# A minibinder against N-acetylglucosaminyldiphosphoundecaprenol N-acetyl-beta-D-mannosaminyltransferase

Target sequence: MTVDKVTSVPTVPIFGVQVSRLNMKDTLNVLIQAVKSRRPHQVITANPIMVMAALEDPVYMNVMKQAELIVPDGTGVVWAANYVGHPVPERVAGFDLLHELLAAGENYHWKVYLLGSTPEVIQATAQRVHELYPGITVCGKRDGFFGPNEDEAVIRAIREANPDLLFVARGADTQEPWIGKYKEQLGVPVMMGVGGSFDVISGKTKRAPKLFQKLRAEWVYRLLKEPSRYRRMLALPKFAVKVMREKENVTKV

Starting binder sequence: MKLSPRARQAYRALLRFAGADSDDERLDVLRRYDASGNVDFREVRELARGSDIIRDFWDDMKSFARRYADRDPAARRILEQMERAE

Here is the predicted structure of the unmutated complex.
Amino acid sequence: MTVDKVTSVPTVPIFGVQVSRLNMKDTLNVLIQAVKSRRPHQVITANPIMVMAALEDPVYMNVMKQAELIVPDGTGVVWAANYVGHPVPERVAGFDLLHELLAAGENYHWKVYLLGSTPEVIQATAQRVHELYPGITVCGKRDGFFGPNEDEAVIRAIREANPDLLFVARGADTQEPWIGKYKEQLGVPVMMGVGGSFDVISGKTKRAPKLFQKLRAEWVYRLLKEPSRYRRMLALPKFAVKVMREKENVTKV
Amino acid sequence: MKLSPRARQAYRALLRFAGADSDDERLDVLRRYDASGNVDFREVRELARGSDIIRDFWDDMKSFARRYADRDPAARRILEQMERAE
Repeated sequence: MTVDKVTSVPTVPIFGVQVSRLNMKDTLNVLIQAVKSRRPHQVITANPIMVMAALEDPVYMNVMKQAELIVPDGTGVVWAANYVGHPVPERVAGFDLLHELLAAGENYHWKVYLLGSTPEVIQATAQRVHELYPGITVCGKRDGFFGPNEDEAVIRAIREANPDLLFVARGADTQEPWIGKYKEQLGVPVMMGVGGSFDVISGKTKRAPKLFQKLRAEWVYRLLKEPSRYRRMLALPKFAVKVMREKENVTKV
Repeated sequence: MKLSPRARQAYRALLRFAGADSDDERLDVLRRYDASGNVDFREVRELARGSDIIRDFWDDMKSFARRYADRDPAARRILEQMERAE
């Protein structure tokens, strides 16, 4: 019996964003079937910043609504689902999902295309993926420093490589609209924005200096080093207040 | 570099630990890779000797495991394996 895999996924709407209610295992199973289908799927790892951005930008909201799967990545999204009475069974962290997809892909000998970040980071990331997941083929890579005039060439390179997975590391406000706009032309069965994940995989993320550790200020150092983390922290109170204030309206489509 | 399958699992654990957003998630990483029984930290320790960044990840994970060793059996067993690799 064939189930309509992505369209039959249980969801909770959070301000019009349809967040999946699957655990990691079932999320992986859906995405394995998506790869087998060869039809393009955009997978979005949702957090409160992205939901709030979608509320303020109709183009971004449309990208979120047209995505084939939206997973509960942000702890604030997990909390919101619980608060409105439709809990997700498990947080599906985007970094963990990335690694689970790579691990699953070893068994299927999947081809992966890596797009984004700096030239140095993307090169190091490709090397790490090859070392850690030798059953995966990194069939192409490209840094994220290209403009709209280069989109056609980038899309053609990706199509010619014919990957099973495309991971895009750009800012969330850039990566998701770009994937959504070119989804059909890209033709990759699973396409996922991964934000800063390549920085960690490449080993370019550094720990707090010993001085900050001695002063028990490591969390301050992390905040200063990762400005996007600071923006996410500020967005969480705003998101939380909105969810609590509009409880019955949060799940309206 | 060529890592054994068990060493690749240990290296995956190190990276997933480094990428985790909270102490609960870090502890879950330790529990997952302890439960698999399929990790070997010896080759990863050699990589850490050759890279300041991998050494920082190693030191962070070991320090965390030590902090939780009395409260969590997975943390204790991971710590013991890391210390044996040193």

All structures and binding outcomes described here were computed predictions, not measurements.

1. The first variant changed I to M at position 53, in the binder's fourth helix. The prediction read as a loss for binding. The isoleucine had rested against target G203 and K204, whereas with methionine the binder could not be placed reliably. The longer, more flexible side chain may have fitted poorly against this target loop. The starting sequence remained the working design.

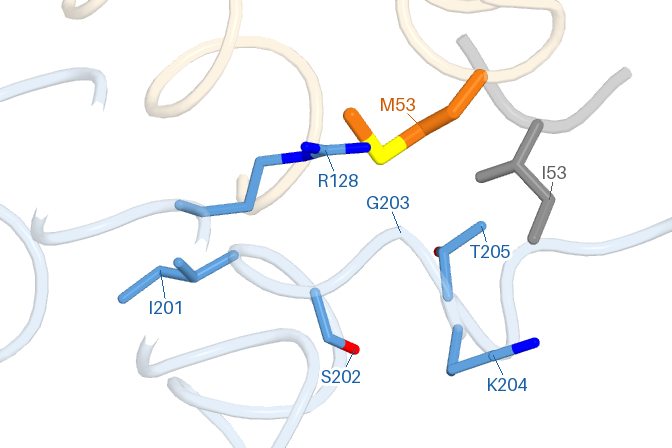
I to M at position 53 near target G203, K204 and T205, with the old side chain gray, the new one orange and target residues blue. The close-ups each come from a single predicted structure, whose polar contacts are dashed; only those that persist from model to model count as bonds in the text.

2. This variant combined R to K at position 16, D to Y at position 56 and D to A at position 59. In summary, it was a predicted setback and was dropped. Binder R16, in the first helix, had lain against target D96 and H99 and formed salt bridges with D96 and E100. The other two positions, in the fourth helix, had lacked stable contacts. No dependable complex emerged, and the loss could not be assigned to one edit.

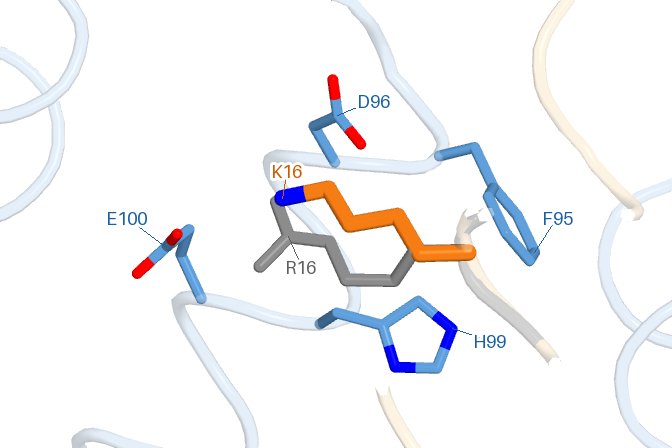
R to K at position 16, with the variant overlaid on the earlier pose beside target D96, H99 and E100.

3. The edits were G to R at position 50, F to Y at position 57 and D to E at position 59. After them, the binder showed a computed gain in affinity and became the working design. In the fourth helix, F57 had only grazed target V200, but tyrosine hydrogen-bonded to that residue's backbone. Binder positions 50 and 59 held no lasting contact before or after. The added hydroxyl offered a plausible explanation, although it was never tested alone.

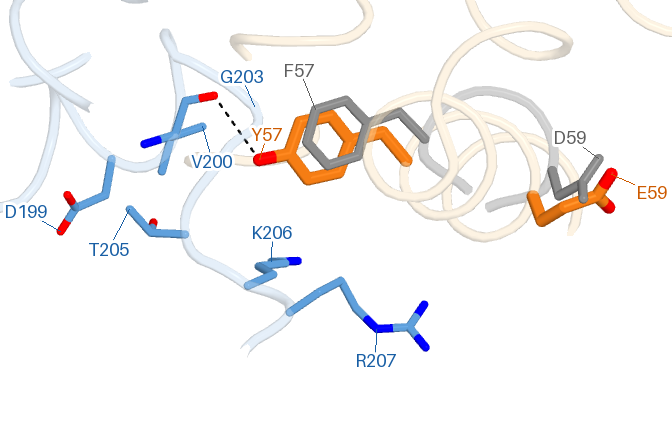
F to Y at position 57 and D to E at position 59, with target V200, G203 and R207.

4. The next edit was E to A at position 25, in the second helix. The takeaway was that predicted binding improved, and the alanine was kept. It gave up a salt bridge to target R91, while elsewhere binder L15 settled against target L132. Binder D21 also paired with R91, so the glutamate may have been dispensable, and its removal may have let the first helix seat better.

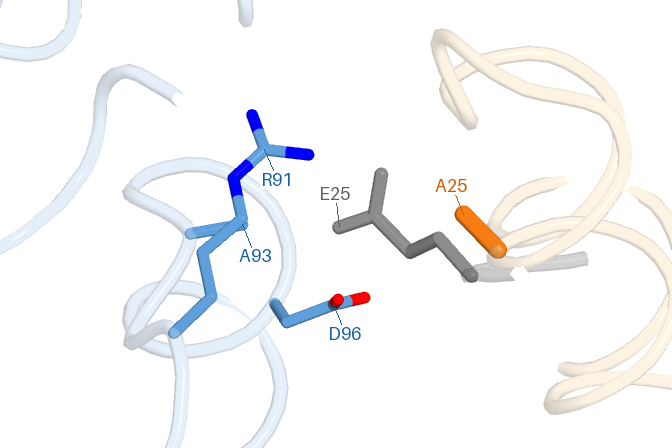
E to A at position 25, with target R91, A93 and D96.

5. The binder with K to A at position 2 roughly matched the working design in modelled binding, and the edit was not retained. Neither side chain in this N-terminal loop engaged the target consistently. Elsewhere, binder D23 gained a salt bridge to target R216 and binder I53 met target T205, while binder R26 approached the like charge of target R207. These changes may have offset one another.

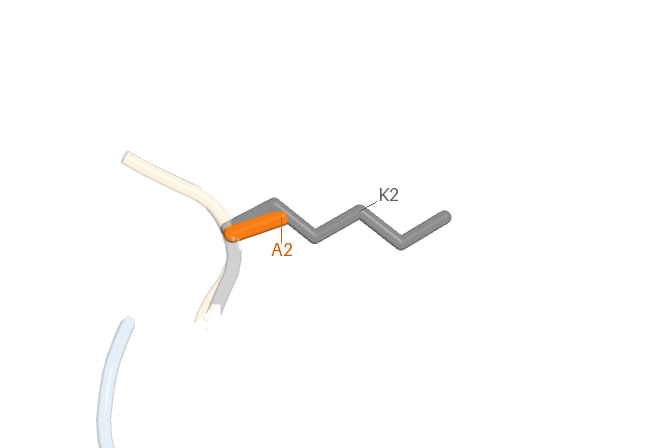
K to A at position 2, with no target residue near enough to be drawn.

6. Changing R to Y at position 12, in the first helix, amounted to a large loss for predicted binding. The arginine had formed a salt bridge with target E106, hydrogen-bonded to the backbone of target L132 and leaned on L132 and Y133. With tyrosine, no convincing binding arrangement was found. A neutral ring probably could not replace that combination of charge, reach and hydrogen bonding, and R12 stayed.

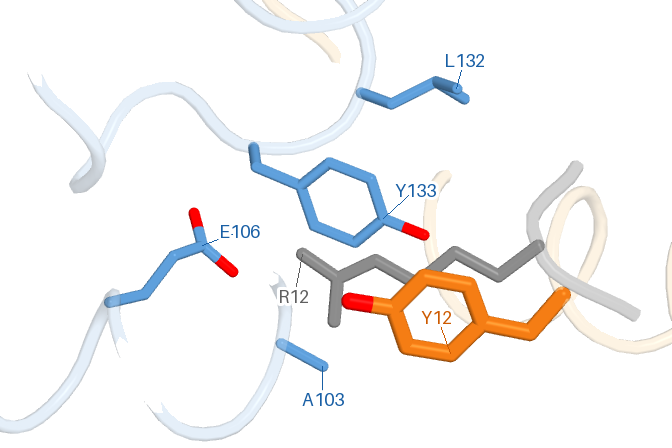
R to Y at position 12, with target E106, L132 and Y133.

7. This variant paired G to L at position 19 with D to K at position 21. The computed result was a severe setback, and both were discarded. Binder G19, in the first helix, had just brushed target F95 and V200, and D21, in the following loop, had paired with target R91. The variant's placement was uncertain. Leucine might have crowded a close approach and lysine might have repelled R91, but the effects were not separated.

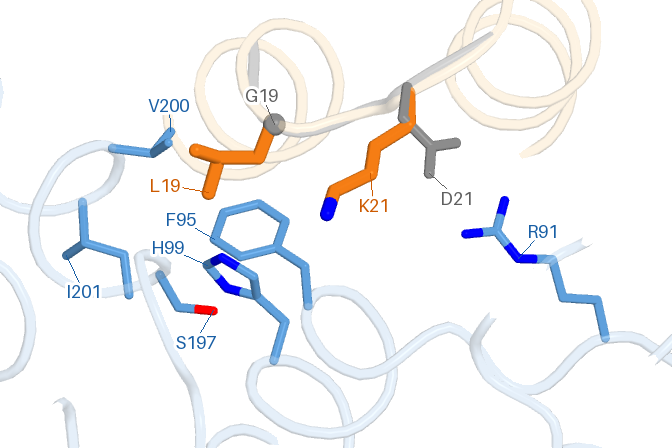
G to L at position 19 and D to K at position 21, overlaid on the earlier pose near target R91, F95 and V200.

8. After the edit of D to I at position 60, in the fourth helix, the binder showed a steep fall in expected affinity relative to the working design. The aspartate had formed a salt bridge with target R207, which isoleucine scarcely reached. A hydrocarbon side chain cannot complement an arginine's charge, so the lost pairing was the likely cause. D60 was retained.

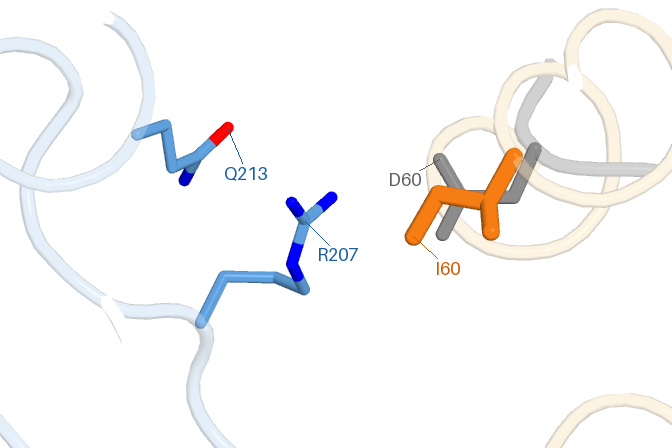
D to I at position 60, with target R207 and Q213.

9. Two fourth-helix edits came together, I to A at position 53 and F to Y at position 64. Here modelled binding improved, and both entered the working design. Alanine kept the contact with target G203 and gave up the one with K204, while neither aromatic residue at position 64 engaged the target steadily. A small side chain may have suited the close approach to G203, consistent with the methionine result, but neither edit could be credited alone.

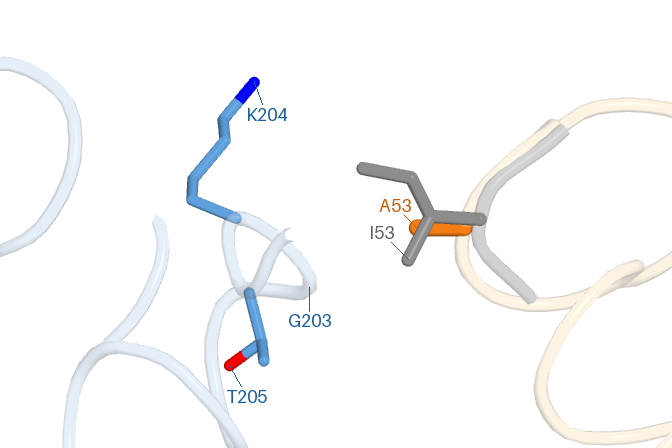
I to A at position 53, with target G203, K204 and T205.

10. The binder with R to L at position 16 performed about as well as the working design in the predictions, and arginine was kept. Leucine surrendered the salt bridges to target D96 and E100 and instead lay against F95, D96 and H99. Binder R12 also lost its packing against target L132. Nonpolar contact around F95 apparently made up for the losses, suggesting that a charge at position 16 was not essential.

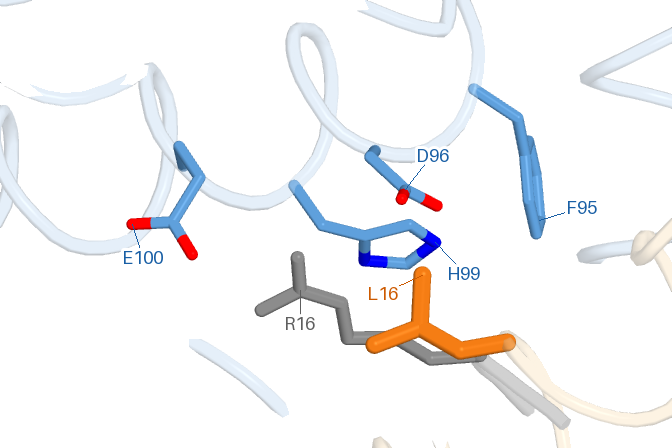
R to L at position 16, with target F95, D96, H99 and E100.

11. The first helix next received L to I at position 15 and R to F at position 16. The pair registered as a heavy loss for predicted binding and was rejected. Binder L15 had touched target R128 and L132, but isoleucine reached only L132. Phenylalanine met target F95 and H99 without the arginine's salt bridges, and binder D60 added packing against target R207. Since leucine had shed the same bridges harmlessly, the altered branching at position 15 or the ring's bulk at 16 seemed the likelier cause.

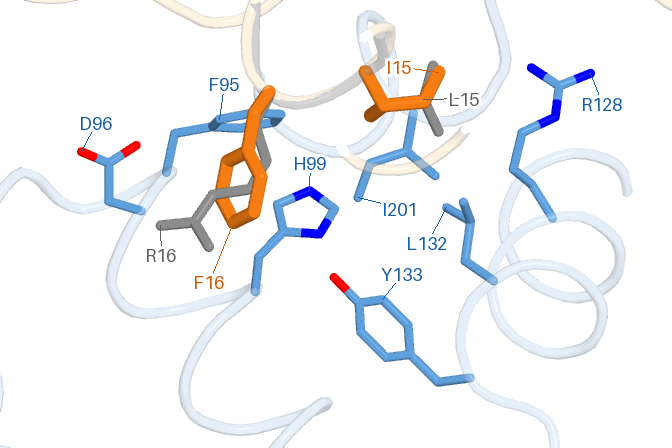
L to I at position 15 and R to F at position 16, with target F95, H99, R128 and L132.

12. This variant carried R to L at position 8, Y to F at position 11 and R to H at position 32. Overall it was a major predicted setback, and none was adopted. In the first helix, L8 still lay against target L132 and P134, and F11 against target R128 and L132, but the tyrosine's hydrogen bond to R128 disappeared. In the second helix, H32 lost the arginine's faint contact with target E100. Preserved packing was apparently insufficient, though each edit's share remained unknown.

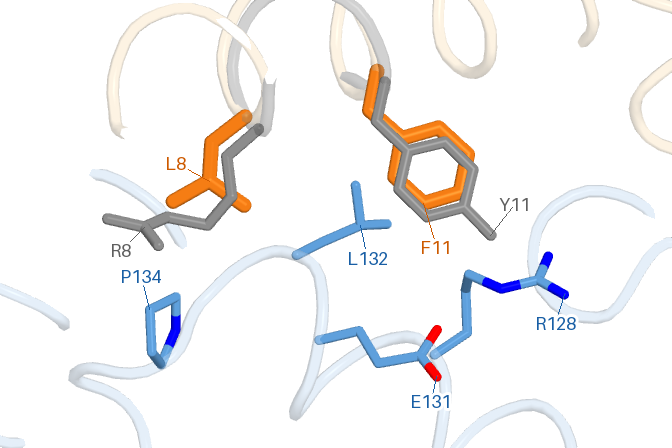
R to L at position 8 and Y to F at position 11, with target R128, L132 and P134.

13. After Y to R at position 57 and D to A at position 60, computed affinity fell far below that of the working design, which stood. Binder R57 kept a hydrogen bond to the backbone of target V200 but lost the tyrosine's packing against G203. Alanine abolished the salt bridge to target R207, while binder L15 gained contact with target H99. The result agreed with variant 8 on the value of D60, although the edit at position 57 may also have contributed.

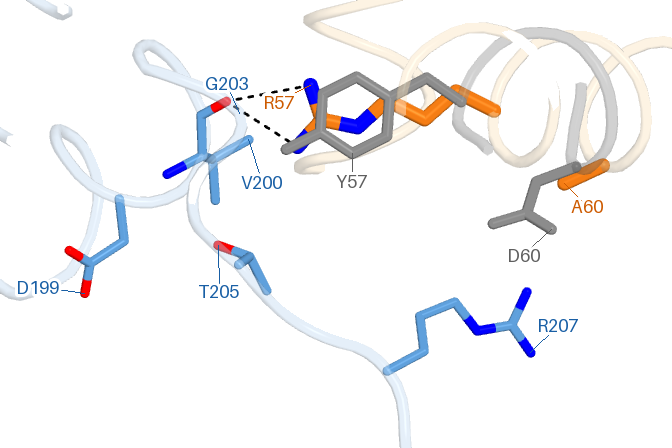
Y to R at position 57 and D to A at position 60, with target V200, G203 and R207.

14. R to A at position 32 was tried alone. The finding was that predicted binding deteriorated, so arginine remained. Binder R32 had formed a salt bridge with target E100 in the starting design but only skimmed it by this stage, and alanine made no stable contact. So slight a contact did not readily explain the loss. Longer-range attraction to the acidic patch was one possibility.

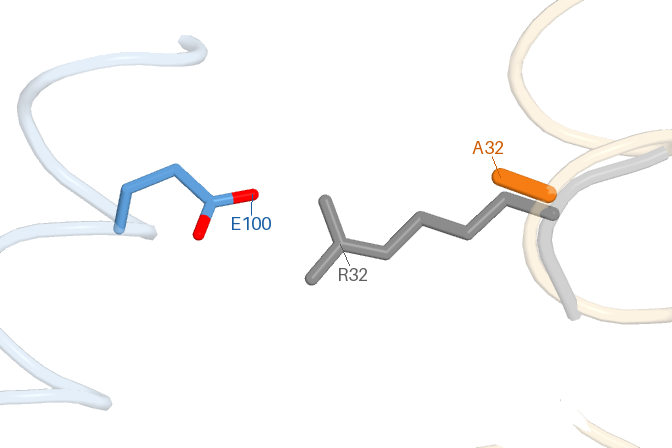
R to A at position 32, with target E100.

15. The binder with R to S at position 32, A to V at position 53 and I to D at position 54 was predicted to underperform the working design by a wide margin, and was set aside. Serine lost the light touch on target E100, valine stayed against target G203, and aspartate turned a marginal contact with target R128 into a salt bridge. The binder also shifted. Its R8 left target P134 for E106 and Y133, its R12 lost the bridge to target E106 and met D96, and its Y11 stopped packing against target R128. The new bridge may have come at the expense of the first helix's fit, but the responsible edit was not isolated.

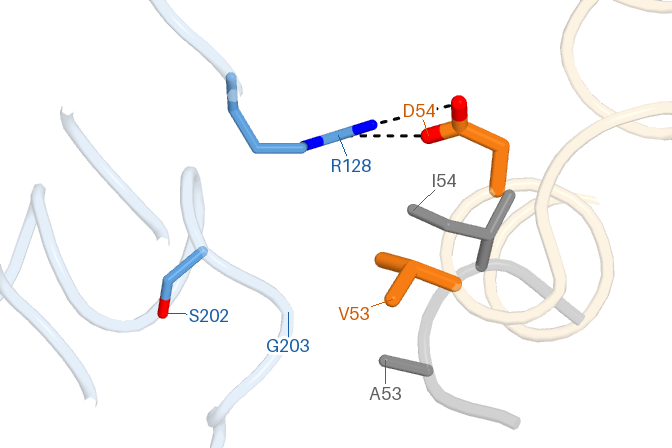
A to V at position 53 and I to D at position 54, with target R128, S202 and G203.

16. Changing L to W at position 15 came out as a large loss for modelled binding, and leucine was kept. Tryptophan preserved the contacts with target R128 and L132 and extended to V200, I201, S202 and G203. However, binder Y11 lost both its hydrogen bond and its packing with target R128. The bulky indole seemed to disrupt a neighboring interaction worth more than the added surface.

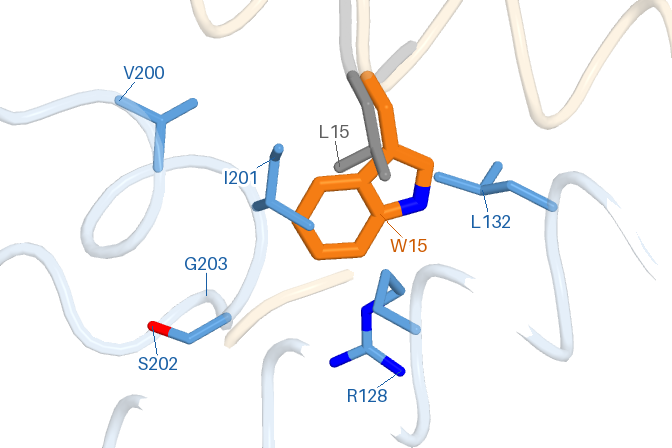
L to W at position 15, with target R128, L132 and V200 through G203.

17. This variant joined R to Y at position 16 with D to H at position 21. The computed verdict was a serious setback, and neither was carried forward. Tyrosine rested on target F95 without the former contacts to D96, E100 and H99. Histidine exchanged the bridge to target R91 for a hydrogen bond and packing with target R222. Binder D23 and R26 gained salt bridges to target R216 and E218, respectively, and the backbone of binder F17 hydrogen-bonded to target R207, while binder R12 lost its packing against target L132. The new contacts apparently failed to repay those lost, though neither edit could be blamed alone.

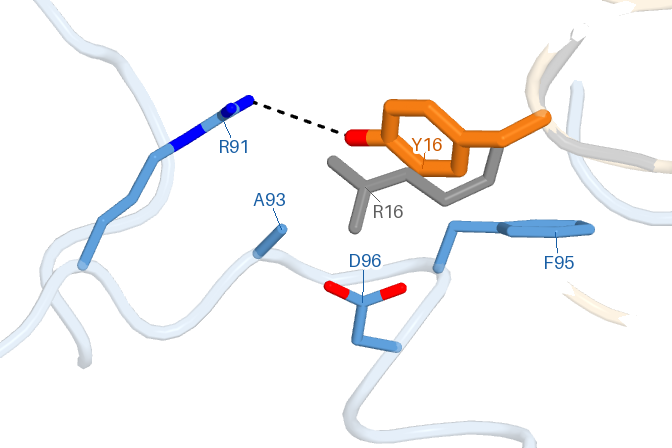
R to Y at position 16, with the old binder overlaid on the new pose near target R91, F95 and D96.

The best design overall was variant 9, whose predicted binding was far better than that of the start and whose interface was modelled with confidence. It carried E to A at position 25, G to R at position 50, I to A at position 53, F to Y at position 57, D to E at position 59 and F to Y at position 64.

Final binder sequence: MKLSPRARQAYRALLRFAGADSDDARLDVLRRYDASGNVDFREVRELARRSDAIRDYWEDMKSYARRYADRDPAARRILEQMERAE

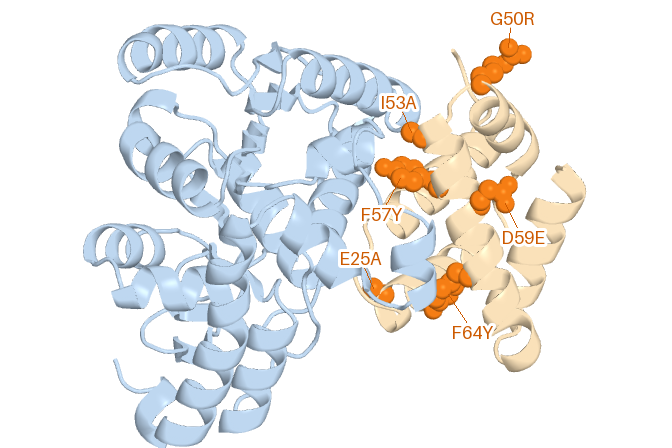
The whole final complex, with the target pale blue, the binder pale orange and side chains that differ from the start as orange spheres.

The predictions favored a first helix in which binder R8, Y11, R12 and L15 gathered around target L132. Arginine at position 12 also reached target E106, tyrosine at 11 hydrogen-bonded to target R128, and leucine at 15 fitted beside it without disturbing that bond. Position 16 accepted either arginine facing target D96 and E100 or leucine against target F95. Arginine was preferred over alanine at position 32, and aspartate at 21 appeared to suit target R91, though it was never edited alone.

In the fourth helix, the clearest predicted preference was for aspartate at position 60, opposite target R207. Combined edits also supported a small residue at 53 against target G203 and tyrosine at 57 bonded to the backbone of target V200. The predictions argued against tyrosine at 12, tryptophan at 15, methionine at 53 and loss of the charge at 60, and more generally against new contacts that loosened the first helix's hold on target R128 and E106.